# Reworking a Nanobody Against a Salmonid Ig-like Domain

## The starting design and how it sits

The target is an Ig-like domain-containing protein from Salmonidae, the salmon family; the sequence used may be only one domain of it. The binder is a nanobody of 115 residues, numbered sequentially along the chain. Structures and outcomes alike are computed here, not measured, and experiments might disagree.

Target: MAESRDHDEFKLTPQNKVETYVDHEVTLPCHLSPEISAVAMTIRWFKKTQCIYLYKRGQVTEVRGYKGRLSLITQELERGNVSLKLERFRMSDRGVYICQVIHGKQLREVAVGLNGK

Starting binder: QVQLQESGGGLVQAGGSLRLSCAVSGITFSNYTMYWYRQAPGKQRELVAIIFVIGIANYADSAKGRFTISRDNTKNTVYLQMDNLKPEDTAVYYCNAQYDEESYWGQGTQVTVSS

The two are predicted to dock like this:
């Protein structure tokens, strides 16, 4: 049987920079295009060399140093919004983050710059 | 079936340079995040560098400014250019390919930096 084409093909909407202020909450945008559900997908966020947040199969793993400050917007996953909320922004949080989304044989990544004052 | 083969290690004097290569087969290389790790005798394996599928590279503090990771998807190969080497860089260097829960390791290549 020939392998059927899947309607799950997706891309990530490009996002370059977000600015915020110390102690504010900020959202690092990452959105699927088209808006398909990400509930069954694997979502990783990286800062530098470190995976700082992992969502897979409804389970969340958060890395030390960010405990309690990172979250996905759970209800938004169903419409392909996999953005990361970061609470209580610190100047040490500045830098480039990578949003990585995996579904089946597709891996997509987008970089998000975070700056603040 | 998946093979990661490191090469380019050896003995070098402090201040010298080496270029490591890791040739990859048995996977769709362009879909994998590629890593270099190293392990010195008596120490835990530590991350040195990462290169994402989109080509962005990041480095551990010990490597930043001296090492450069790169990839060539047409040759299914990841590289680690190591400049201004120090005796502390002596270790076995491993490449690692990751996709979701899939993780594949090479056998490693020895780098020895003499003073």
């Amino acid at each position: 049987m020939a392998e059927s084409r899947d309607h799950d093909e997706f891309k990530l909407t490009p996002q370059n920079k977000v600015e915020t202020y110390v102690d504010h909450e900020v959202t690092l945008p990452c959105h699927l295009s088209p808006e398909i559900s990400a509930v069954a997908m694997t979502i990783r966020w990286f800062k530098k060399t470190q995976c700082i947040y992992l969502y897979k199969r409804g389970q969340v793993t958060e890395v030390r140093g960010y405990k309690g400050r990172l979250s996905l917007i759970t209800q938004e996953l169903e419409r392909g919004n996999v953005s990361l909320k970061l609470e209580r922004f610190r100047m040490s949080d500045r830098g480039v983050y990578i949003c990585q989304v995996i579904h089946g044989k597709q891996l997509r990544e987008v970089a998000v710059g975070l700056n603040g004052k | 079936q998946v093979q990661l083969q490191e090469s380019g290690g050896g003995l070098v004097q402090a201040g010298g340079s080496l270029r490591l290569s890791c040739a990859v087969s048995g996977i769709t290389f362009s879909n994998y995040t590629m890593y270099w790790y190293r392990q010195a005798p008596g120490k835990q394996r530590e991350l040195v560098a990462i290169i994402f599928v989109i080509g962005i590279a990041n480095y551990a503090d010990s490597a930043k400014g001296r090492f450069t990771i790169s990839r060539d998807n047409t040759k299914n190969t990841v590289y680690l250019q190591m400049d201004n080497l120090k005796p502390e860089d002596t270790a076995v260097y491993y490449c690692n390919a990751q996709y979701d829960e899939e993780s594949y390791w090479g056998q490693g290549t020895q780098v020895t930096v003499s003073s």

The binder sits across several strands of the target and the loops beside them. This surface mixes greasy residues (F46, V96, I98, I102, L107) with charged ones (R44, K48, K56, E109).

CDR2 covers much of the site. The binder's F52 packs against the target's F46, I98 and E109, while V53 and I54 each make a backbone hydrogen bond to E109. I56 rests on I98, I50 on T49, and N58 reaches the backbone of K48. From CDR3, Y99 lies against I102, K105 and L107, D100 forms a salt bridge with K56, and E101 forms salt bridges with K56 and R57. In CDR1, T33 hydrogen-bonds to Q100.

Each trial below changes one or two binder residues in the best design so far, called the parent.

## Trial 1: Y35H + E101Y

The first trial paired two mutations. Y35, in CDR1, only grazed the target's F46. E101, in CDR3, packed on K56 and paired its negative charge with K56 and R57.

With Y35H + E101Y in place, the binder appears to underperform the parent by a wide margin, so the starting design remained the parent. In the model, H35 had no steady contact with the target, and Y101 still packed on K56 but without either salt bridge. The lost charge pairing probably hurt, though the two mutations were not separated.

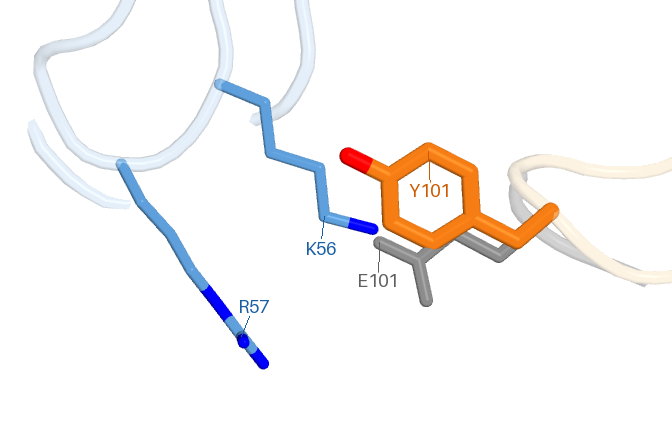
E101Y in close-up, with target residues K56 and R57. In every panel, a dashed line is a polar contact in that particular model; a bond that most other predictions lack is treated as absent in the text.

## Trial 2: F52L

F52, in CDR2, packed its aromatic ring on the target's F46, I98 and E109. The mutation to leucine kept the position greasy but removed the ring.

Next to the parent, the F52L variant is predicted to bind the target far worse, and it was not carried forward. The model could not place this variant reliably, so no new contacts can be read from it. One inference is that leucine, lacking an aromatic ring, covers this patch less well.

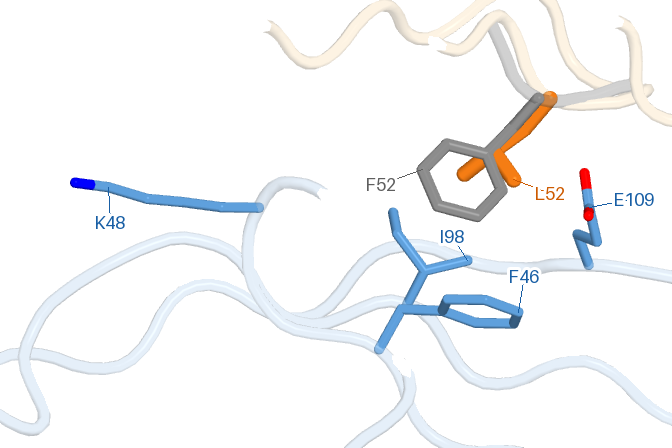
F52L in close-up, with target residues F46, K48, I98 and E109.

## Trial 3: I54F + D100N

I54, in CDR2, packed on E109 and held it with a backbone hydrogen bond. D100, in CDR3, made a backbone hydrogen bond to R44, a salt bridge with K56 and a packing contact with I102.

Predicted affinity for the I54F + D100N variant goes down sharply, and the parent was unchanged. Neither new side chain could be positioned with confidence. Asparagine has no charge to offer K56, which may account for part of the loss, but the larger F54 could also have contributed.

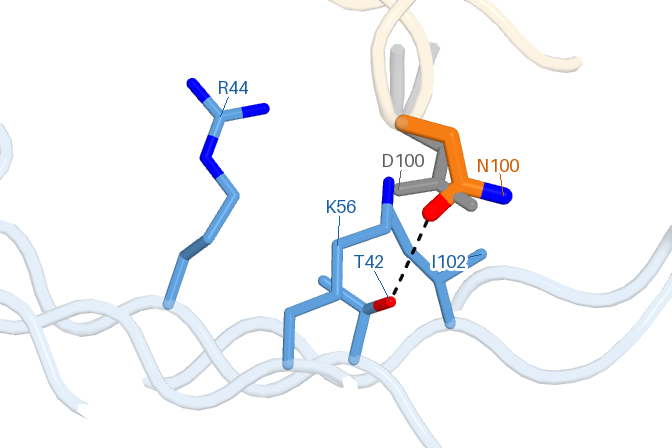
D100N in close-up, with target residues T42, R44, K56 and I102.

## Trial 4: D100Q

Here D100 was changed alone. Glutamine is longer than aspartate and still polar, but neutral. At stake were the same contacts with R44, K56 and I102.

For the D100Q variant, the predicted strength of binding shrinks greatly, and the parent was kept. Q100 still packed on I102, and its side chain gained a hydrogen bond to the backbone of G104. T33 also picked up a hydrogen bond to E109. The salt bridge with K56 and the backbone hydrogen bond to R44 were gone. The new hydrogen bonds apparently did not make up for the missing negative charge.

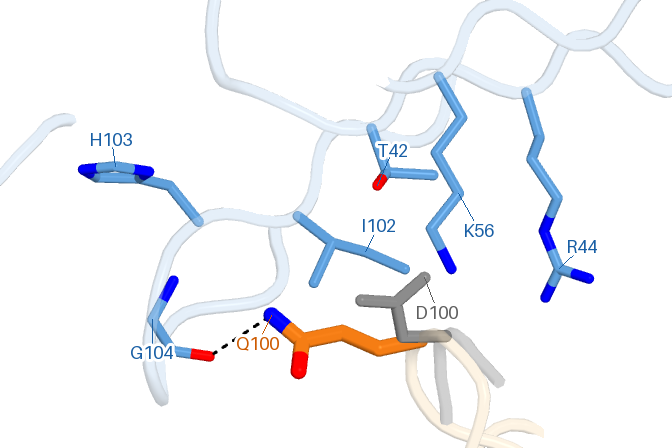
D100Q in close-up, with target residues T42, R44, K56, I102, H103 and G104.

## Trial 5: F52D

This trial returned to F52 and its packing on F46, I98 and E109, replacing the ring with a small, negatively charged side chain.

There is reason to expect that F52D makes binding to the target much weaker, and the mutation was dropped. The model gave no dependable placement for D52. Aspartate can neither fill the greasy patch nor sit easily beside E109, which is also negative, so a poor match is the likely explanation.

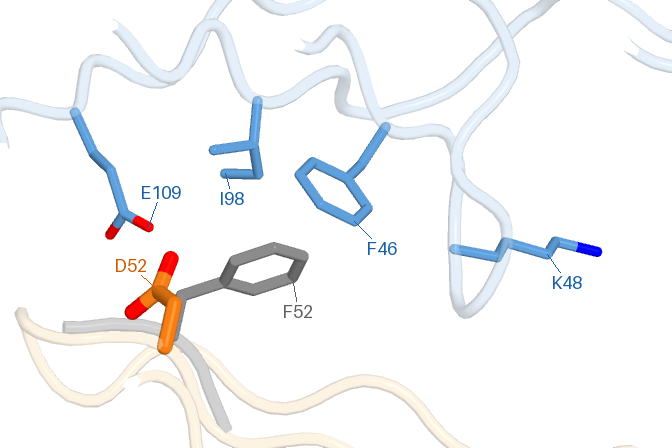
F52D, laid onto the earlier design's pose, with target residues F46, K48, I98 and E109.

## Trial 6: F52N + E101K

Two contact residues changed together: F52, on its patch of F46, I98 and E109, and E101, with its salt bridges to K56 and R57. Asparagine is polar and uncharged; lysine reverses the charge at 101.

As for F52N + E101K on this binder, it is predicted to hold the target far more loosely, and the parent stood. Neither replacement settled into a trustworthy position. A positive K101 would be expected to repel K56 and R57, but N52 also gave up the aromatic ring, and this trial cannot divide the blame.

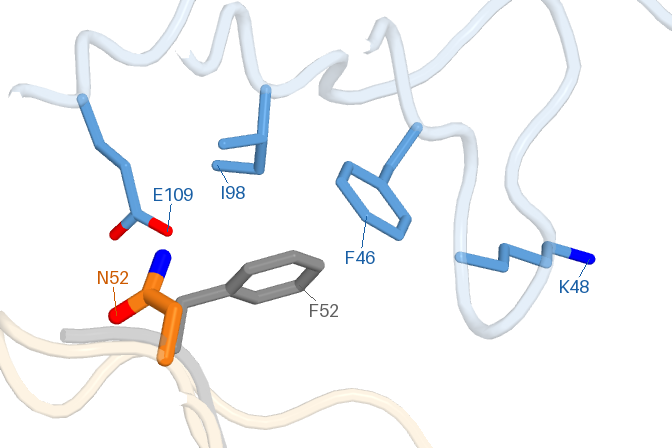
F52N, laid onto the earlier design's pose, with target residues F46, K48, I98 and E109.

## Trial 7: Y35L + E101G

Y35, with its slight touch on F46, became leucine, while E101, paired with K56 and R57, became glycine, which has no side chain at all.

With Y35L + E101G in place, the binder appears to underperform the parent badly, and neither mutation was kept. In the model, L35 made no lasting contact and G101 just brushed R44. The neighboring D100 also lost its backbone hydrogen bond to R44. Losing the negative charge at 101 is a plausible cause, although the change at 35 came with it.

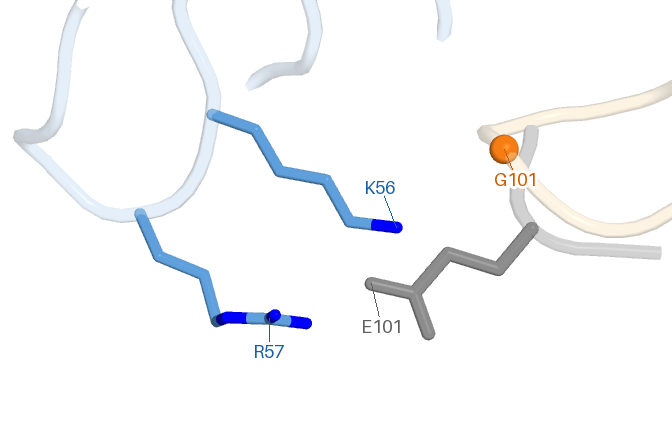
E101G in close-up, with target residues K56 and R57.

## Trial 8: Y99F

Y99, in CDR3, packed on I102, K105 and L107, and its side chain hydrogen-bonded to the backbone of G104, K105 and Q106. Phenylalanine keeps the ring but lacks the hydroxyl.

Next to the parent, the Y99F variant is predicted to bind the target better, and it became the new parent. F99 kept all three packing contacts and lost the hydrogen bonds. Perhaps the ring does most of the work here, and burying the polar hydroxyl cost more than its hydrogen bonds returned.

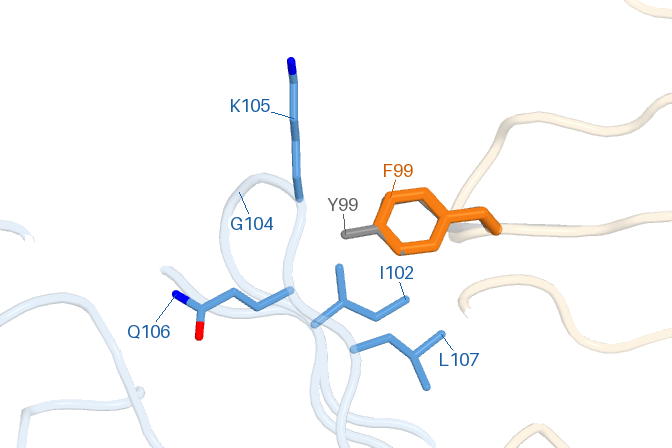
Y99F in close-up, with target residues I102, G104, K105, Q106 and L107.

## Trial 9: I56F + N58A

Both mutations fell in CDR2. I56 packed on I98. N58 packed on K48, and its side chain hydrogen-bonded to that residue's backbone.

Predicted affinity for the I56F + N58A variant goes up, and both mutations passed into the new parent. F56 now reached V96 as well as I98, while A58 packed on K48 and T49 without the hydrogen bond. The larger aromatic side chain covering more of the greasy surface is a reasonable explanation, but the trial does not show how much each mutation gave.

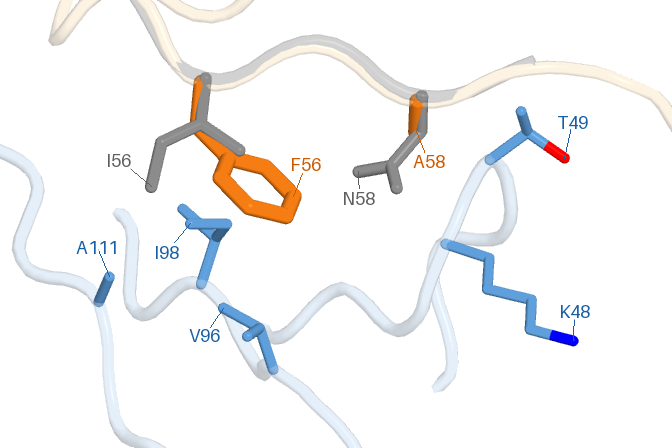
I56F and N58A in close-up, with target residues K48, T49, V96, I98 and A111.

## Trial 10: A58S

A58 packed on K48 and T49. Serine is nearly as small, but it carries a hydroxyl that can hydrogen-bond.

For the A58S variant, the predicted strength of binding persists at about the parent's level, so A58 was retained. S58 hydrogen-bonded to the backbone of K48 and still packed on K48, but no longer on T49. Elsewhere, the binder's D61 gained a salt bridge with K48. The gains and the loss may roughly cancel.

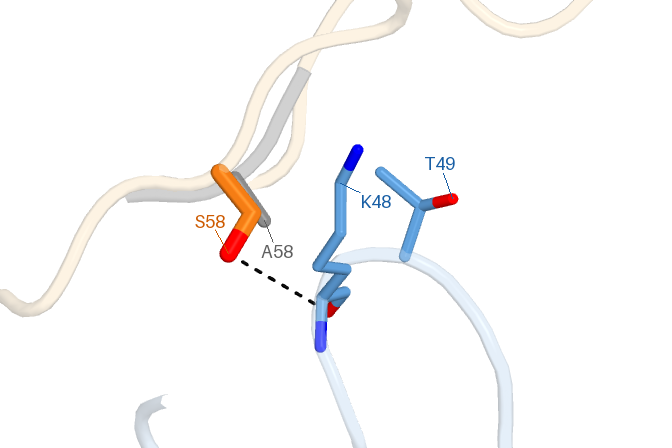
A58S in close-up, with target residues K48 and T49.

## Trial 11: Y35R

Y35 still made only its slight contact with F46. Arginine put a long, positively charged side chain in its place.

There is reason to expect that Y35R makes binding to the target stronger, and R35 joined the parent. Yet the modelled contacts do not explain it: R35 touched F46 as lightly as the tyrosine had, and T33 lost its hydrogen bond to Q100.

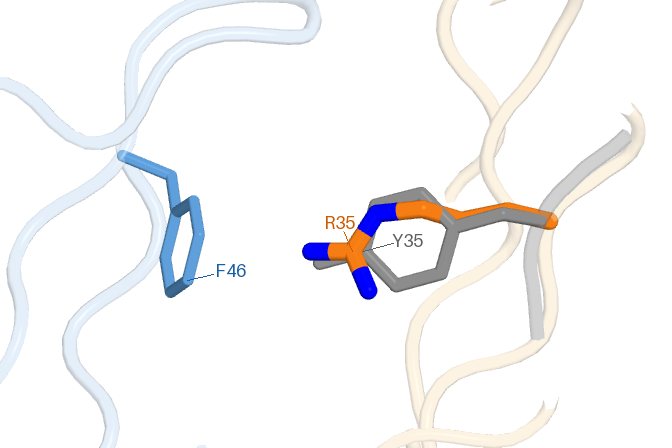
Y35R in close-up, with target residue F46.

## Trial 12: I54S

In the current parent, I54 packed on E109, V110 and A111 and kept its backbone hydrogen bond to E109. Serine is smaller and polar.

As for I54S on this binder, it is predicted to bind the target more loosely, and I54 stayed. S54 kept the backbone hydrogen bond and added one from its side chain to E109, but no longer packed on V110 or A111. V53 also lost its packing on E109. The lost greasy contact probably outweighed the added polar one.

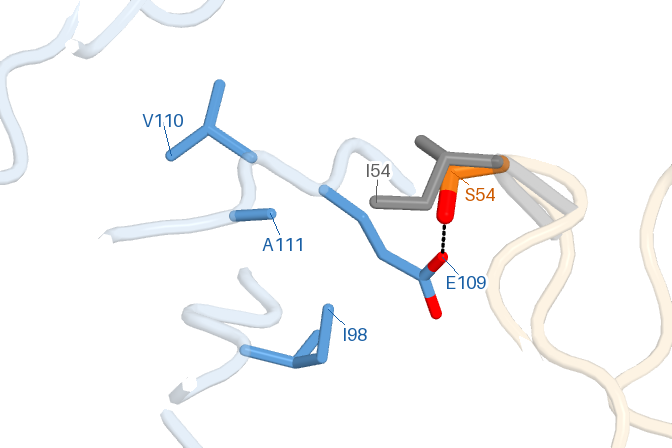
I54S in close-up, with target residues I98, E109, V110 and A111.

## Trial 13: I50P

I50, in CDR2, packed on T49, its one contact with the target. Proline is also nonpolar, but more rigid.

With I50P in place, the binder appears to roughly match the parent, which was left as it was. P50 packed on T49 just as isoleucine had, consistent with the unchanged prediction.

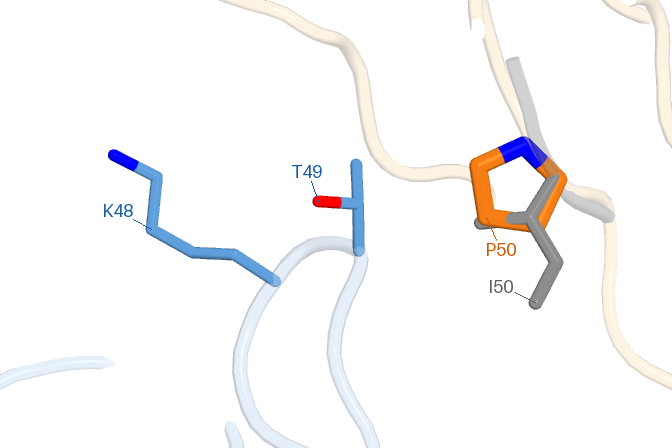
I50P in close-up, with target residues K48 and T49.

## Trial 14: F56L + D100Q

F56 packed on V96 and I98. D100 now formed salt bridges with both R44 and K56 and packed on I102. The mutations swapped an aromatic side chain for a branched one and a charged side chain for a neutral one.

Next to the parent, the F56L + D100Q variant is predicted to bind the target far worse, and it was set aside. L56 kept contact with V96 and I98, and I54 gained packing on I98. Q100 held on to I102 but lost both salt bridges. That lost charge is the likelier cause, since D100Q alone also fell far behind its parent, but any cost of F56L remains unknown.

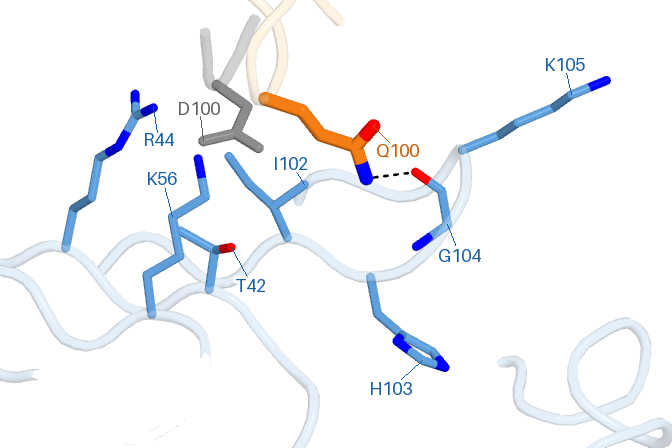
D100Q in close-up, with target residues T42, R44, K56, I102, H103, G104 and K105.

## Trial 15: I50L

I50 and its contact with T49 came up again, this time with leucine, a side chain of the same size and a different shape.

Predicted affinity for the I50L variant stays about the same, and I50 was kept. L50 packed on T49 as before, so the shape of the greasy side chain seems to matter little here.

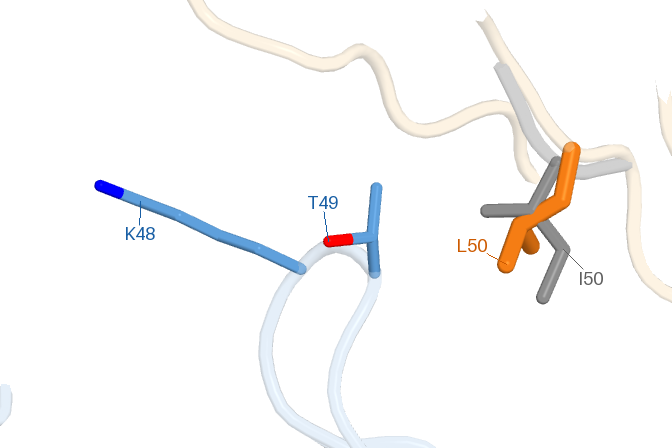
I50L in close-up, with target residues K48 and T49.

## Trial 16: I50V

Valine is slightly smaller than isoleucine. The contact in question was again the packing on T49.

For the I50V variant, the predicted strength of binding persists, close to the parent's, and the parent did not change. V50 still packed on T49, which suggests that this contact does not need the full size of isoleucine.

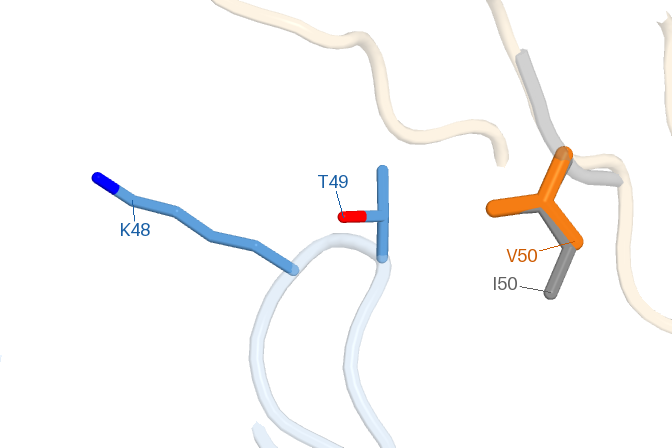
I50V in close-up, with target residues K48 and T49.

## Trial 17: A58P

A58, packed on K48 and T49, was replaced with proline, which is bulkier and stiffer but still nonpolar.

There is reason to expect that A58P makes binding to the target neither noticeably stronger nor weaker, so alanine remained. P58 touched the same two residues, in keeping with the level result.

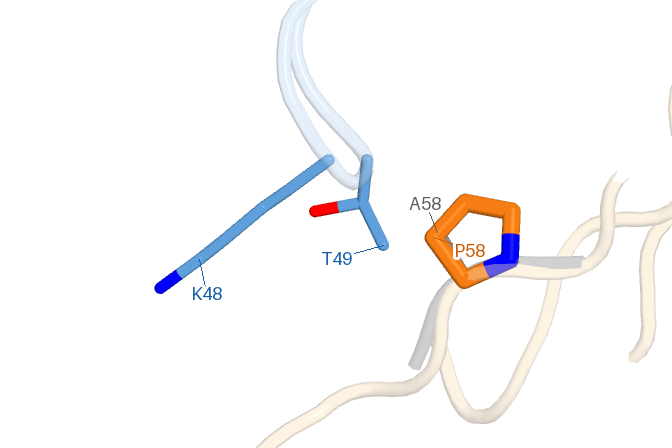
A58P in close-up, with target residues K48 and T49.

## The final design

The overall best is the parent that emerged from trial 11, carrying Y35R + I56F + N58A + Y99F. It is predicted to bind far better than the starting design, and its modelled interface is confident.

Final binder: QVQLQESGGGLVQAGGSLRLSCAVSGITFSNYTMRWYRQAPGKQRELVAIIFVIGFAAYADSAKGRFTISRDNTKNTVYLQMDNLKPEDTAVYYCNAQFDEESYWGQGTQVTVSS

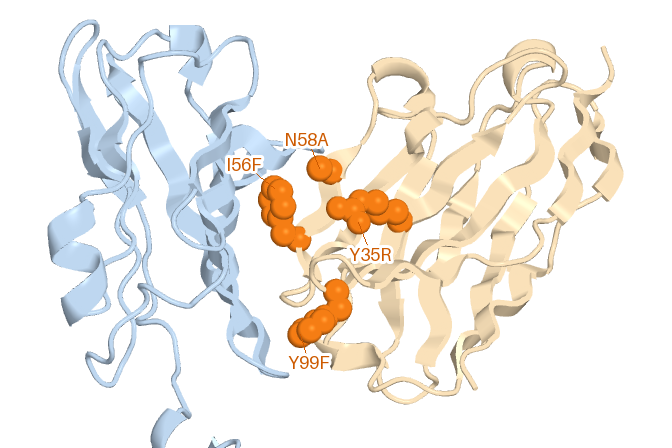
The whole final complex, with the target in pale blue, the binder in pale orange and the side chains that differ from the start as orange spheres.

## What this target wants from a binder

The predictions favor a greasy, aromatic CDR2 beside a negatively charged stretch of CDR3. Position 52 needs an aromatic ring over F46 and I98: leucine and aspartate each failed alone, and asparagine failed in company. Position 56 also seems to suit phenylalanine, against V96 and I98, though its effect was never isolated. Position 54 favors a greasy side chain near V110 and A111 over a small polar one.

In CDR3, position 99 favors a ring without a hydroxyl against I102 and L107. Position 100 calls for a negative charge facing R44 and K56, and neutral glutamine was a poor substitute even where it found a new hydrogen bond. Position 101 probably wants a negative charge too, but each of its replacements was tested alongside another mutation.

Other positions are more forgiving. Position 50 accepted several nonpolar side chains against T49, and position 58 took alanine, serine or proline equally well. Arginine is favored at 35 for reasons the contacts do not reveal.

What to avoid, on these predictions, is removing negative charge near R44 and K56, putting polar or charged side chains on the F46 and I98 patch, and assuming that an added hydrogen bond will repay lost packing or a lost salt bridge.